# Designing a nanobody against tubulin-specific chaperone A

The target is tubulin-specific chaperone A from Monodopsidaceae, a helical protein whose family helps tubulin fold. Every structure and binding effect described here comes from computation, not experiment.

Target sequence: MGSLTDQNTAGTDELLRQLKIKVGVARRLIKEAASYEKEAAAQEQKIAGMRTEGRDSYDIKKQEEVLQESYMMIPDSKSRLQAALEHLAAFLTQSRDVKEVQESDVYAEANELATQLVTADSSG

Starting nanobody: QVQLVETGGGLVQAGGSLRLSCAASGNIRIIRTMGWFRQAPGKQRELVAAISSGGSTNYADSVKGRFTISRDNTKGSVYLQMNSLKPEDTAVYYCAAYAEDLDGTRQLYWGRGTQVTVSS

Predicted structure:
Amino acid sequence: MGSLTDQNTAGTDELLRQLKIKVGVARRLIKEAASYEKEAAAQEQKIAGMRTEGRDSYDIKKQEEVLQESYMMIPDSKSRLQAALEHLAAFLTQSRDVKEVQESDVYAEANELATQLVTADSSG
Amino acid sequence: QVQLVETGGGLVQAGGSLRLSCAASGNIRIIRTMGWFRQAPGKQRELVAAISSGGSTNYADSVKGRFTISRDNTKGSVYLQMNSLKPEDTAVYYCAAYAEDLDGTRQLYWGRGTQVTVSS
């Protein structure tokens, strides 16, 4: 029969592992969402440059199609980030009374990330 | 395979309102984002508004505060409420969906467009 300490340590390690995973997912999705917005802005500048250079209209139209897809990806990426932040916030609530979790560096980071959470009633 | 059908266009006086609707049908597994683009004569097609399945939105600056996009995920439908319309809003409005078909292919699908004309 395992000791109570061994079971608590294994349970705490699992909670910390899950928290680290959720934080990692959220961090990646923040970067991905920002990347789509940056890519769209860069694509707008590229197309403007192609027009000034007098580039072939067919080539410009192909680049405009890429830009249109990017515009549609921005809200998708933000929705995926929002879902990840909601899962993270729920985990923080469920684990808030576990002292080993509360005292971890990853818990502090998780709370900072959760500040980016936007409610469903927010409009853009 | 995937079809988008727009309705609700027409002629309206400046300051008026219109509500556009679009329904997606066909060989669809997931609709990730739906939205509206518009194209006025002699201009390039531009984004008006887009909305993800989770409700996140993207609006053109020129329509913020006047237009509202919404979505019914169970019907596969997207709507554009257009208020305080201006002659500059005159364009063909195209429904668009970034969707995955049953074969797993993700691409941007387009409707045929609906004319919106705003008269002074």

The site is a helical surface running mainly from target E64 to R80. Both chains are numbered sequentially, without an antibody numbering scheme. All mutations are in the nanobody, whose binding loops are CDR1, CDR2 and CDR3.

## CDR2 and its neighbours

Problem: Does T33D/G54L/S56N/A97L, written mutation by mutation as T33->D/G54->L/S56->N/A97->L, cost us predicted binding? T33 in CDR1 packs against target M72 and hydrogen-bonds to its backbone. In CDR2, S56 touches target P75 and K78 and hydrogen-bonds to S79, which G54 grazes. A97 in CDR3 brushes target M72.

Solution: Yes, predicted binding falls sharply, and no reliable pose emerges. Larger side chains may crowd the helix, but no single mutation can be blamed.

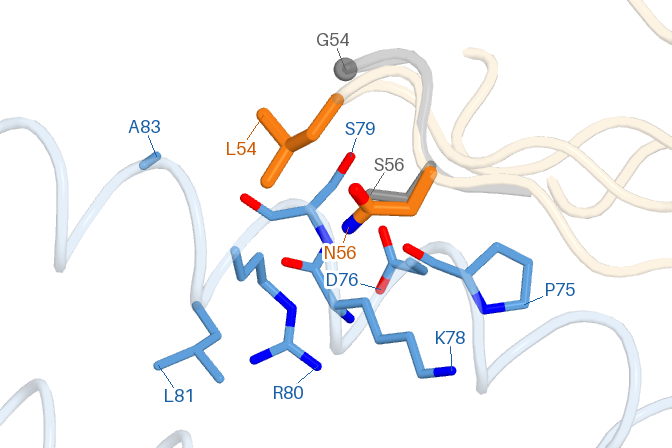
S56->N and G54->L are overlaid on the earlier pose near target P75, K78 and S79, with old side chains gray, new ones orange and target residues blue. Each close-up shows one of several predicted models, with close polar atoms joined by dashes; the text follows the consensus of the predictions, so the two can differ.

Problem: Predict the effect of R32->H/T33->H/S52->V/S56->Y on complex formation. R32 in CDR1 forms a salt bridge with target D76, and T33 holds target M72. S52 and S56 both touch target P75 and hydrogen-bond to S79.

Solution: Complex formation is predicted to be strongly disfavoured, with no dependable placement. Replacing several polar anchors at once is a plausible cause.

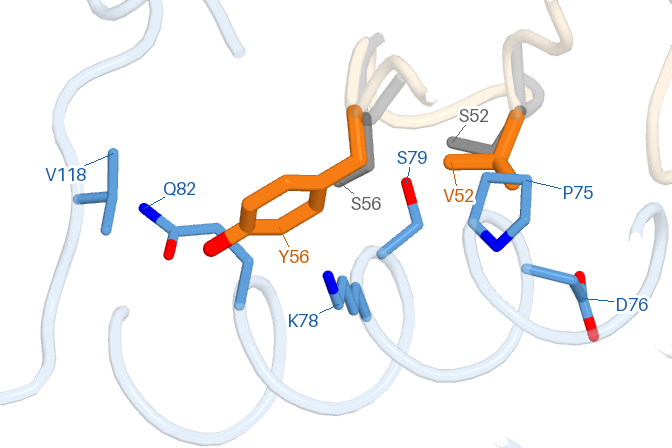
S56->Y and S52->V are overlaid on the earlier pose near target P75, D76, K78 and S79.

Problem: If the best design so far acquires S52->D/S56->D, replacing both serines that bond to target S79, which way would binding move?

Solution: Far downward, by prediction, and the pose becomes uncertain. Aspartate cannot donate a side-chain hydrogen bond as serine does, and target D76 may repel it.

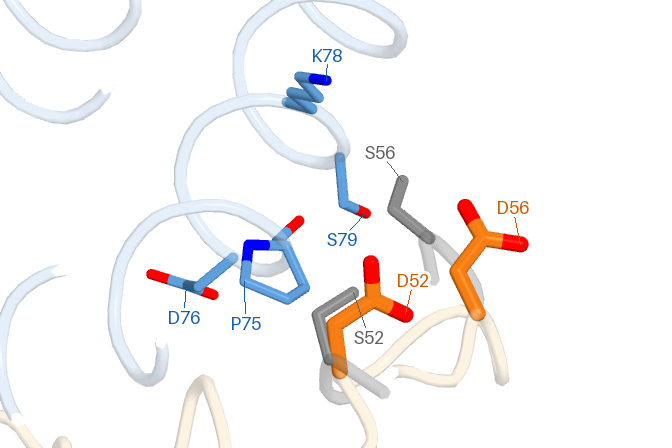
S56->D and S52->D are shown with target P75, D76, K78 and S79.

Problem: Is the A50->P/S52->A variant a stronger predicted binder than the best design so far? A50 lightly touches target M72 and P75, while S52 bonds to target S79.

Solution: No, much weaker, with no trustworthy pose. Alanine lacks the hydroxyl, and proline may distort the strand leading into CDR2.

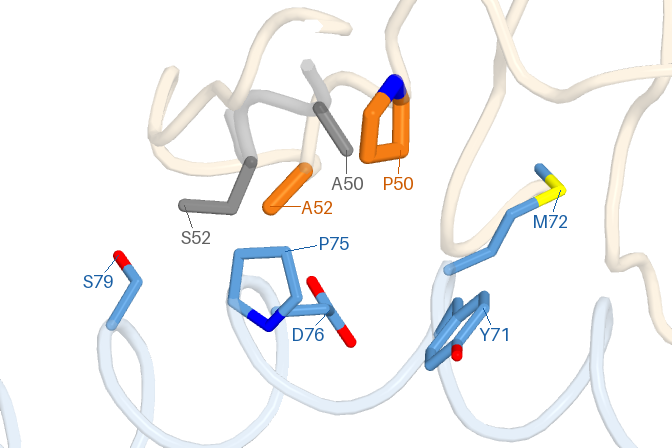
S52->A and A50->P are shown with target Y71, M72, P75, D76 and S79.

Problem: Does G55->K/Y59->L cost us anything? In CDR2, G55 grazes target S79, and Y59 makes no lasting contact.

Solution: No, it gains predicted binding and becomes the best design so far. K55 still only grazes the target, and L59 stays clear. Framework Q44 shifts its packing from target E64 to R51, but the contacts offer no clear explanation.

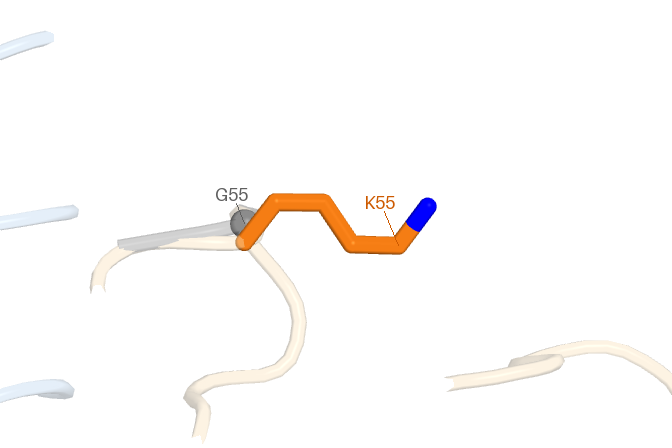
G55->K is shown, with no target residue close enough to draw.

Problem: Predict the effect of T57->K on complex formation. T57 in CDR2 lightly touches target P75 and K78.

Solution: Complex formation is predicted to be favoured, so K57 joins K55 and L59 in the best design so far. It only brushes target P75. Long-range attraction to the acidic target is possible, though no salt bridge appears.

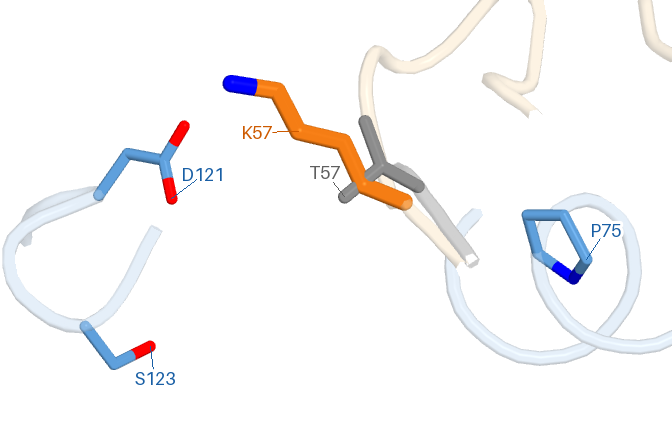
T57->K is shown with target P75, D121 and S123.

## CDR3 and CDR2 along the helix

Problem: If the best design so far acquires Y98->R/L102->D in CDR3, which way would binding move? Y98 rests against target M73, and L102 has no stable contact.

Solution: Predicted binding stays about flat, and the variant is set aside. R98 packs against target E69, M72 and M73 and forms a salt bridge with E69, while D102 stays clear. The cost of stripping water from the charges may offset their attraction.

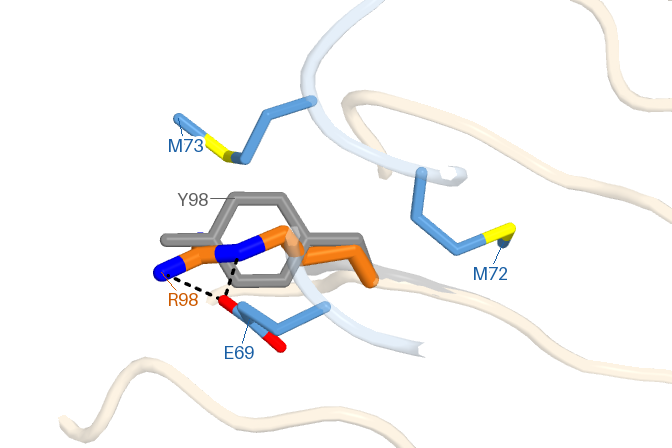
Y98->R is shown with target E69, M72 and M73.

Problem: Is the S52->T/G54->A variant a stronger predicted binder than the best design so far? S52 touches target P75 and bonds to S79, which G54 skims.

Solution: No, far weaker. T52 packs against target P75 and S79 without the hydrogen bond, and A54 still skims S79. Nanobody S56 loses its P75 packing and a bond to S79, and N58 loses its bond to target Y71. Nanobody Y98 reaches target D76, while R106 nears the like-charged target R80. The added methyl groups may unseat a close-fitting loop.

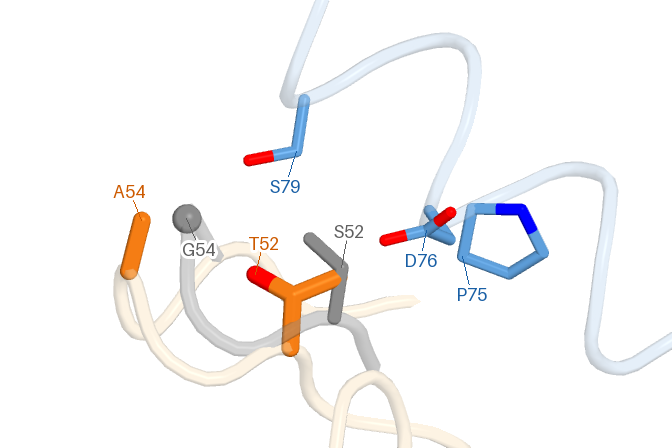
S52->T and G54->A are shown with target P75, D76 and S79.

Problem: Does N58->M cost us anything? N58 in CDR2 hydrogen-bonds to the backbone of target Y71 and touches P75.

Solution: No, predicted binding holds, though the variant is not adopted. M58 lies against target Y71 and I74, so hydrophobic packing apparently makes up for the hydrogen bond.

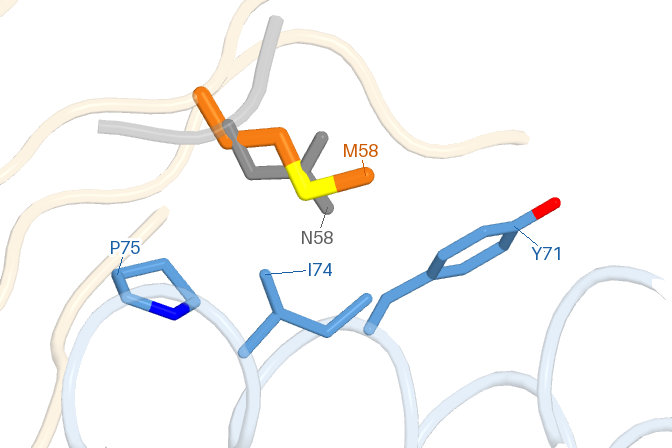
N58->M is shown with target Y71, I74 and P75.

Problem: Predict the effect of Y98->M, which replaces the ring resting on target M73.

Solution: Complex formation is predicted to be essentially unaffected, and Y98 stays. M98 spreads across target E69, M72 and M73. As with arginine, wider contact brings no clear gain, suggesting a tolerant position.

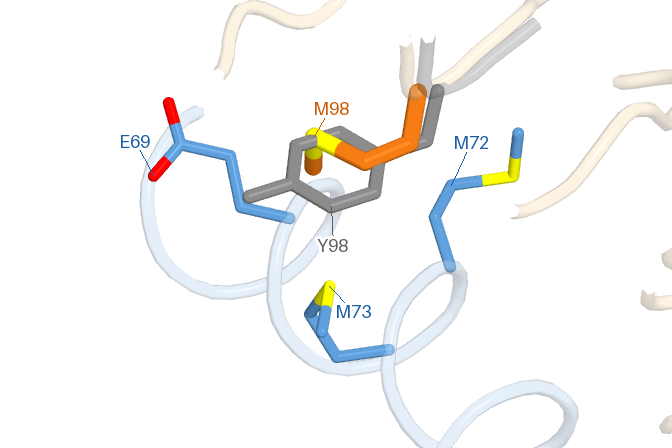
Y98->M is shown with target E69, M72 and M73.

Problem: If the best design so far acquires S52->D/Y98->N, which way would binding move? S52 meets target P75 and S79, and Y98 meets target M73.

Solution: Steeply downward, by prediction, with no reliable pose. D52 is a suspect, having featured in an earlier collapse, but asparagine may also be too short and polar for target M73.

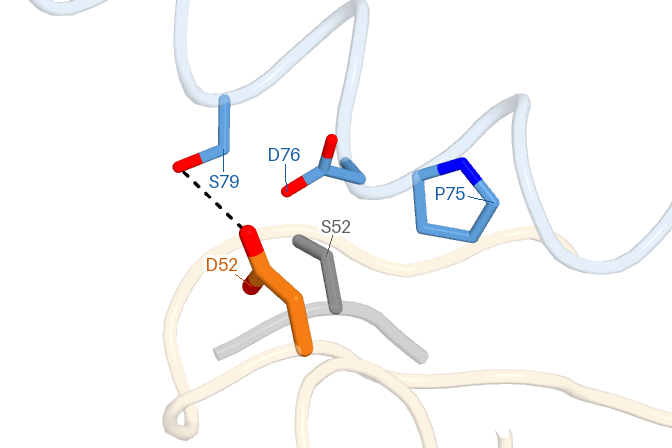
S52->D is shown with target P75, D76 and S79.

Problem: Is the T33->N/S52->G/N58->S/Y98->R variant a stronger predicted binder than the best design so far? T33, S52 and N58 hydrogen-bond to target M72, S79 and Y71 respectively, and Y98 touches target M73.

Solution: No, much weaker, and its placement is uncertain. R98 was tolerated earlier, so disturbing three hydrogen-bonding positions is the likelier cause.

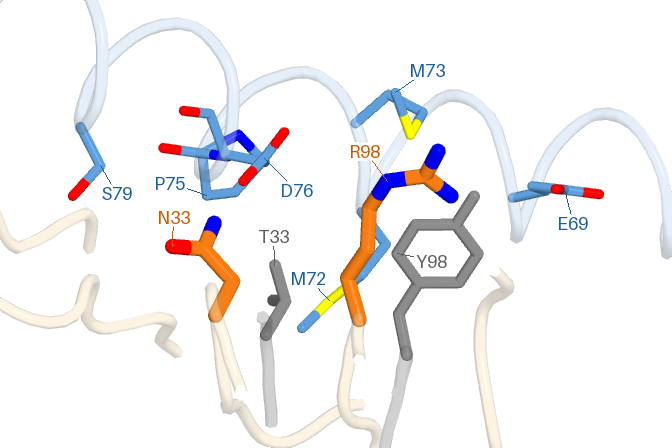
T33->N and Y98->R are shown with target E69, M72, M73, P75, D76 and S79.

## CDR2, its flank and CDR3

Problem: Does L59->Y, restoring the starting residue, cost us anything? L59 has no persistent target contact.

Solution: No, predicted binding holds, and L59 stays. Y59 also makes no steady contact, although neighbouring N58 loses its bond to target Y71. Leucine therefore seems to contribute little here.

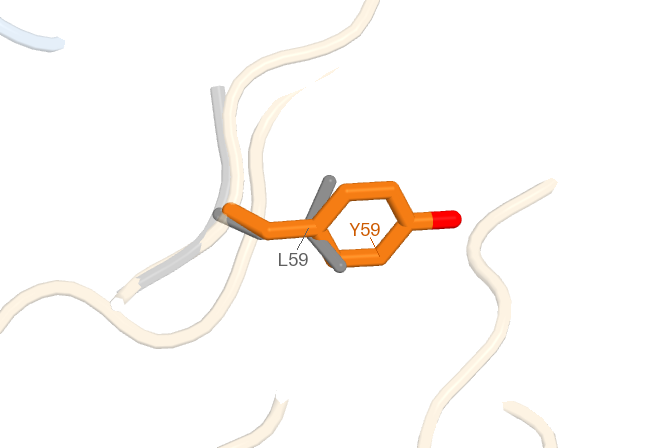
L59->Y is shown, with no target residue close enough to draw.

Problem: Predict the effect of S52->T/G54->S/K55->F/S56->G on complex formation. Both serines touch target P75 and bond to S79, with S56 using its backbone too. G54 and K55 graze target S79.

Solution: Complex formation is predicted to be disfavoured. T52 keeps a bond to target S79, but S54 and G56 only brush it, and F55 loses contact. The pose shifts, and nanobody N58 releases target Y71 and P75. Losing the S56 bonds may loosen the loop.

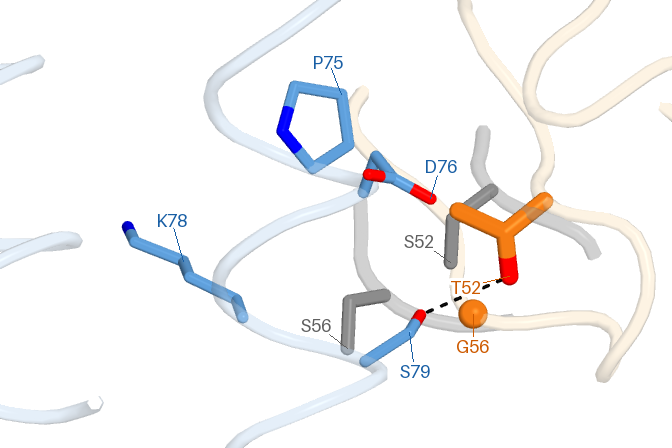
S52->T and S56->G are shown with target P75, D76, K78 and S79.

Problem: If the best design so far acquires K55->G/N58->M/L59->Y/Y98->M, which way would binding move? K55 grazes target S79, N58 holds target Y71 and P75, L59 makes no steady contact, and Y98 touches target M73.

Solution: Upward, by prediction, making this the best design so far, with K57 retained. M58 covers target Y71, I74 and P75, M98 covers target E69, M72 and M73, and nanobody R106 now reaches M73. G55 and Y59 remain peripheral. Three of these mutations were neutral alone and K55->G was never isolated, so cooperative packing is only a possible explanation.

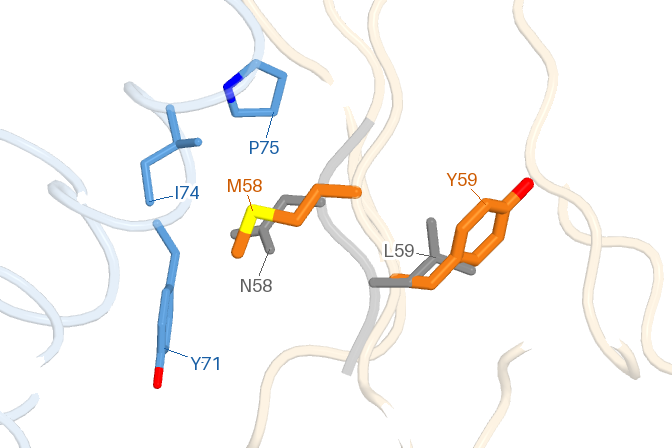
N58->M and L59->Y are shown with target Y71, I74 and P75.

Problem: Is the S56->W/L108->V variant a stronger predicted binder than the best design so far? S56 touches target P75 and bonds to S79, while L108 in CDR3 packs against target Q68, E69 and M72.

Solution: No, far weaker, with no dependable pose. Tryptophan may crowd the helix, and the shorter valine may leave a gap.

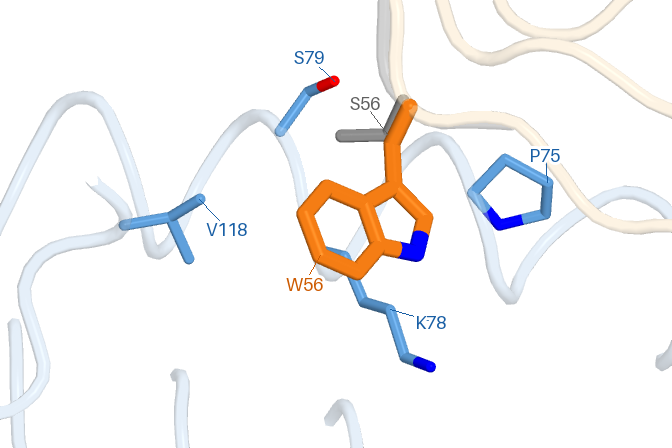
S56->W is overlaid on the earlier pose near target P75, K78, S79 and V118.

## What the target wants

The best design overall differs from the start by T57->K/N58->M/Y98->M. It is predicted to bind far better, with a confidently modelled interface.

Final nanobody: QVQLVETGGGLVQAGGSLRLSCAASGNIRIIRTMGWFRQAPGKQRELVAAISSGGSKMYADSVKGRFTISRDNTKGSVYLQMNSLKPEDTAVYYCAAMAEDLDGTRQLYWGRGTQVTVSS

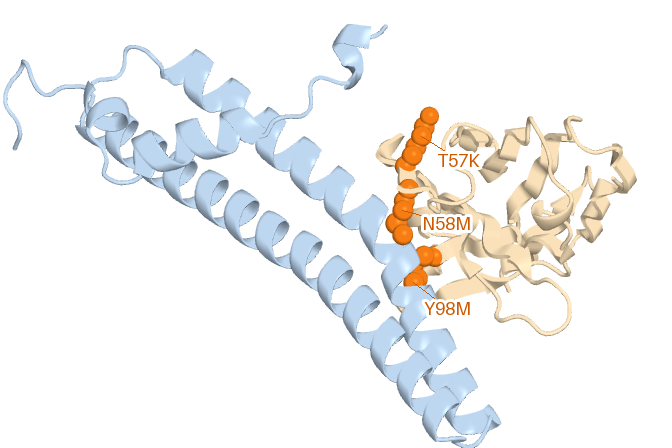
The final complex shows the target in pale blue, the nanobody in pale orange and side chains that differ from the start as orange spheres.

The predictions favour small hydroxyl side chains at nanobody S52 and S56, packed against target P75 and bonded to S79. They also favour keeping T33 on the backbone of target M72, and R32 paired with target D76. Every variant altering these positions fared worse, though always with several mutations at once.

Around target Y71 to P75, the modelled interface suits flexible hydrophobic side chains, with nanobody M58 and M98 helping only as part of a combination. Nanobody F37, L47, L108 and W110 complete the packing from target Q68 to M72, and Q44 bonds to target R51. Lysine at nanobody position 57 is favoured despite little direct contact.

The predictions argue against acidic or bulky residues at nanobody positions 52 and 56, against enlarging G54, and against replacing several hydrogen-bonding residues together.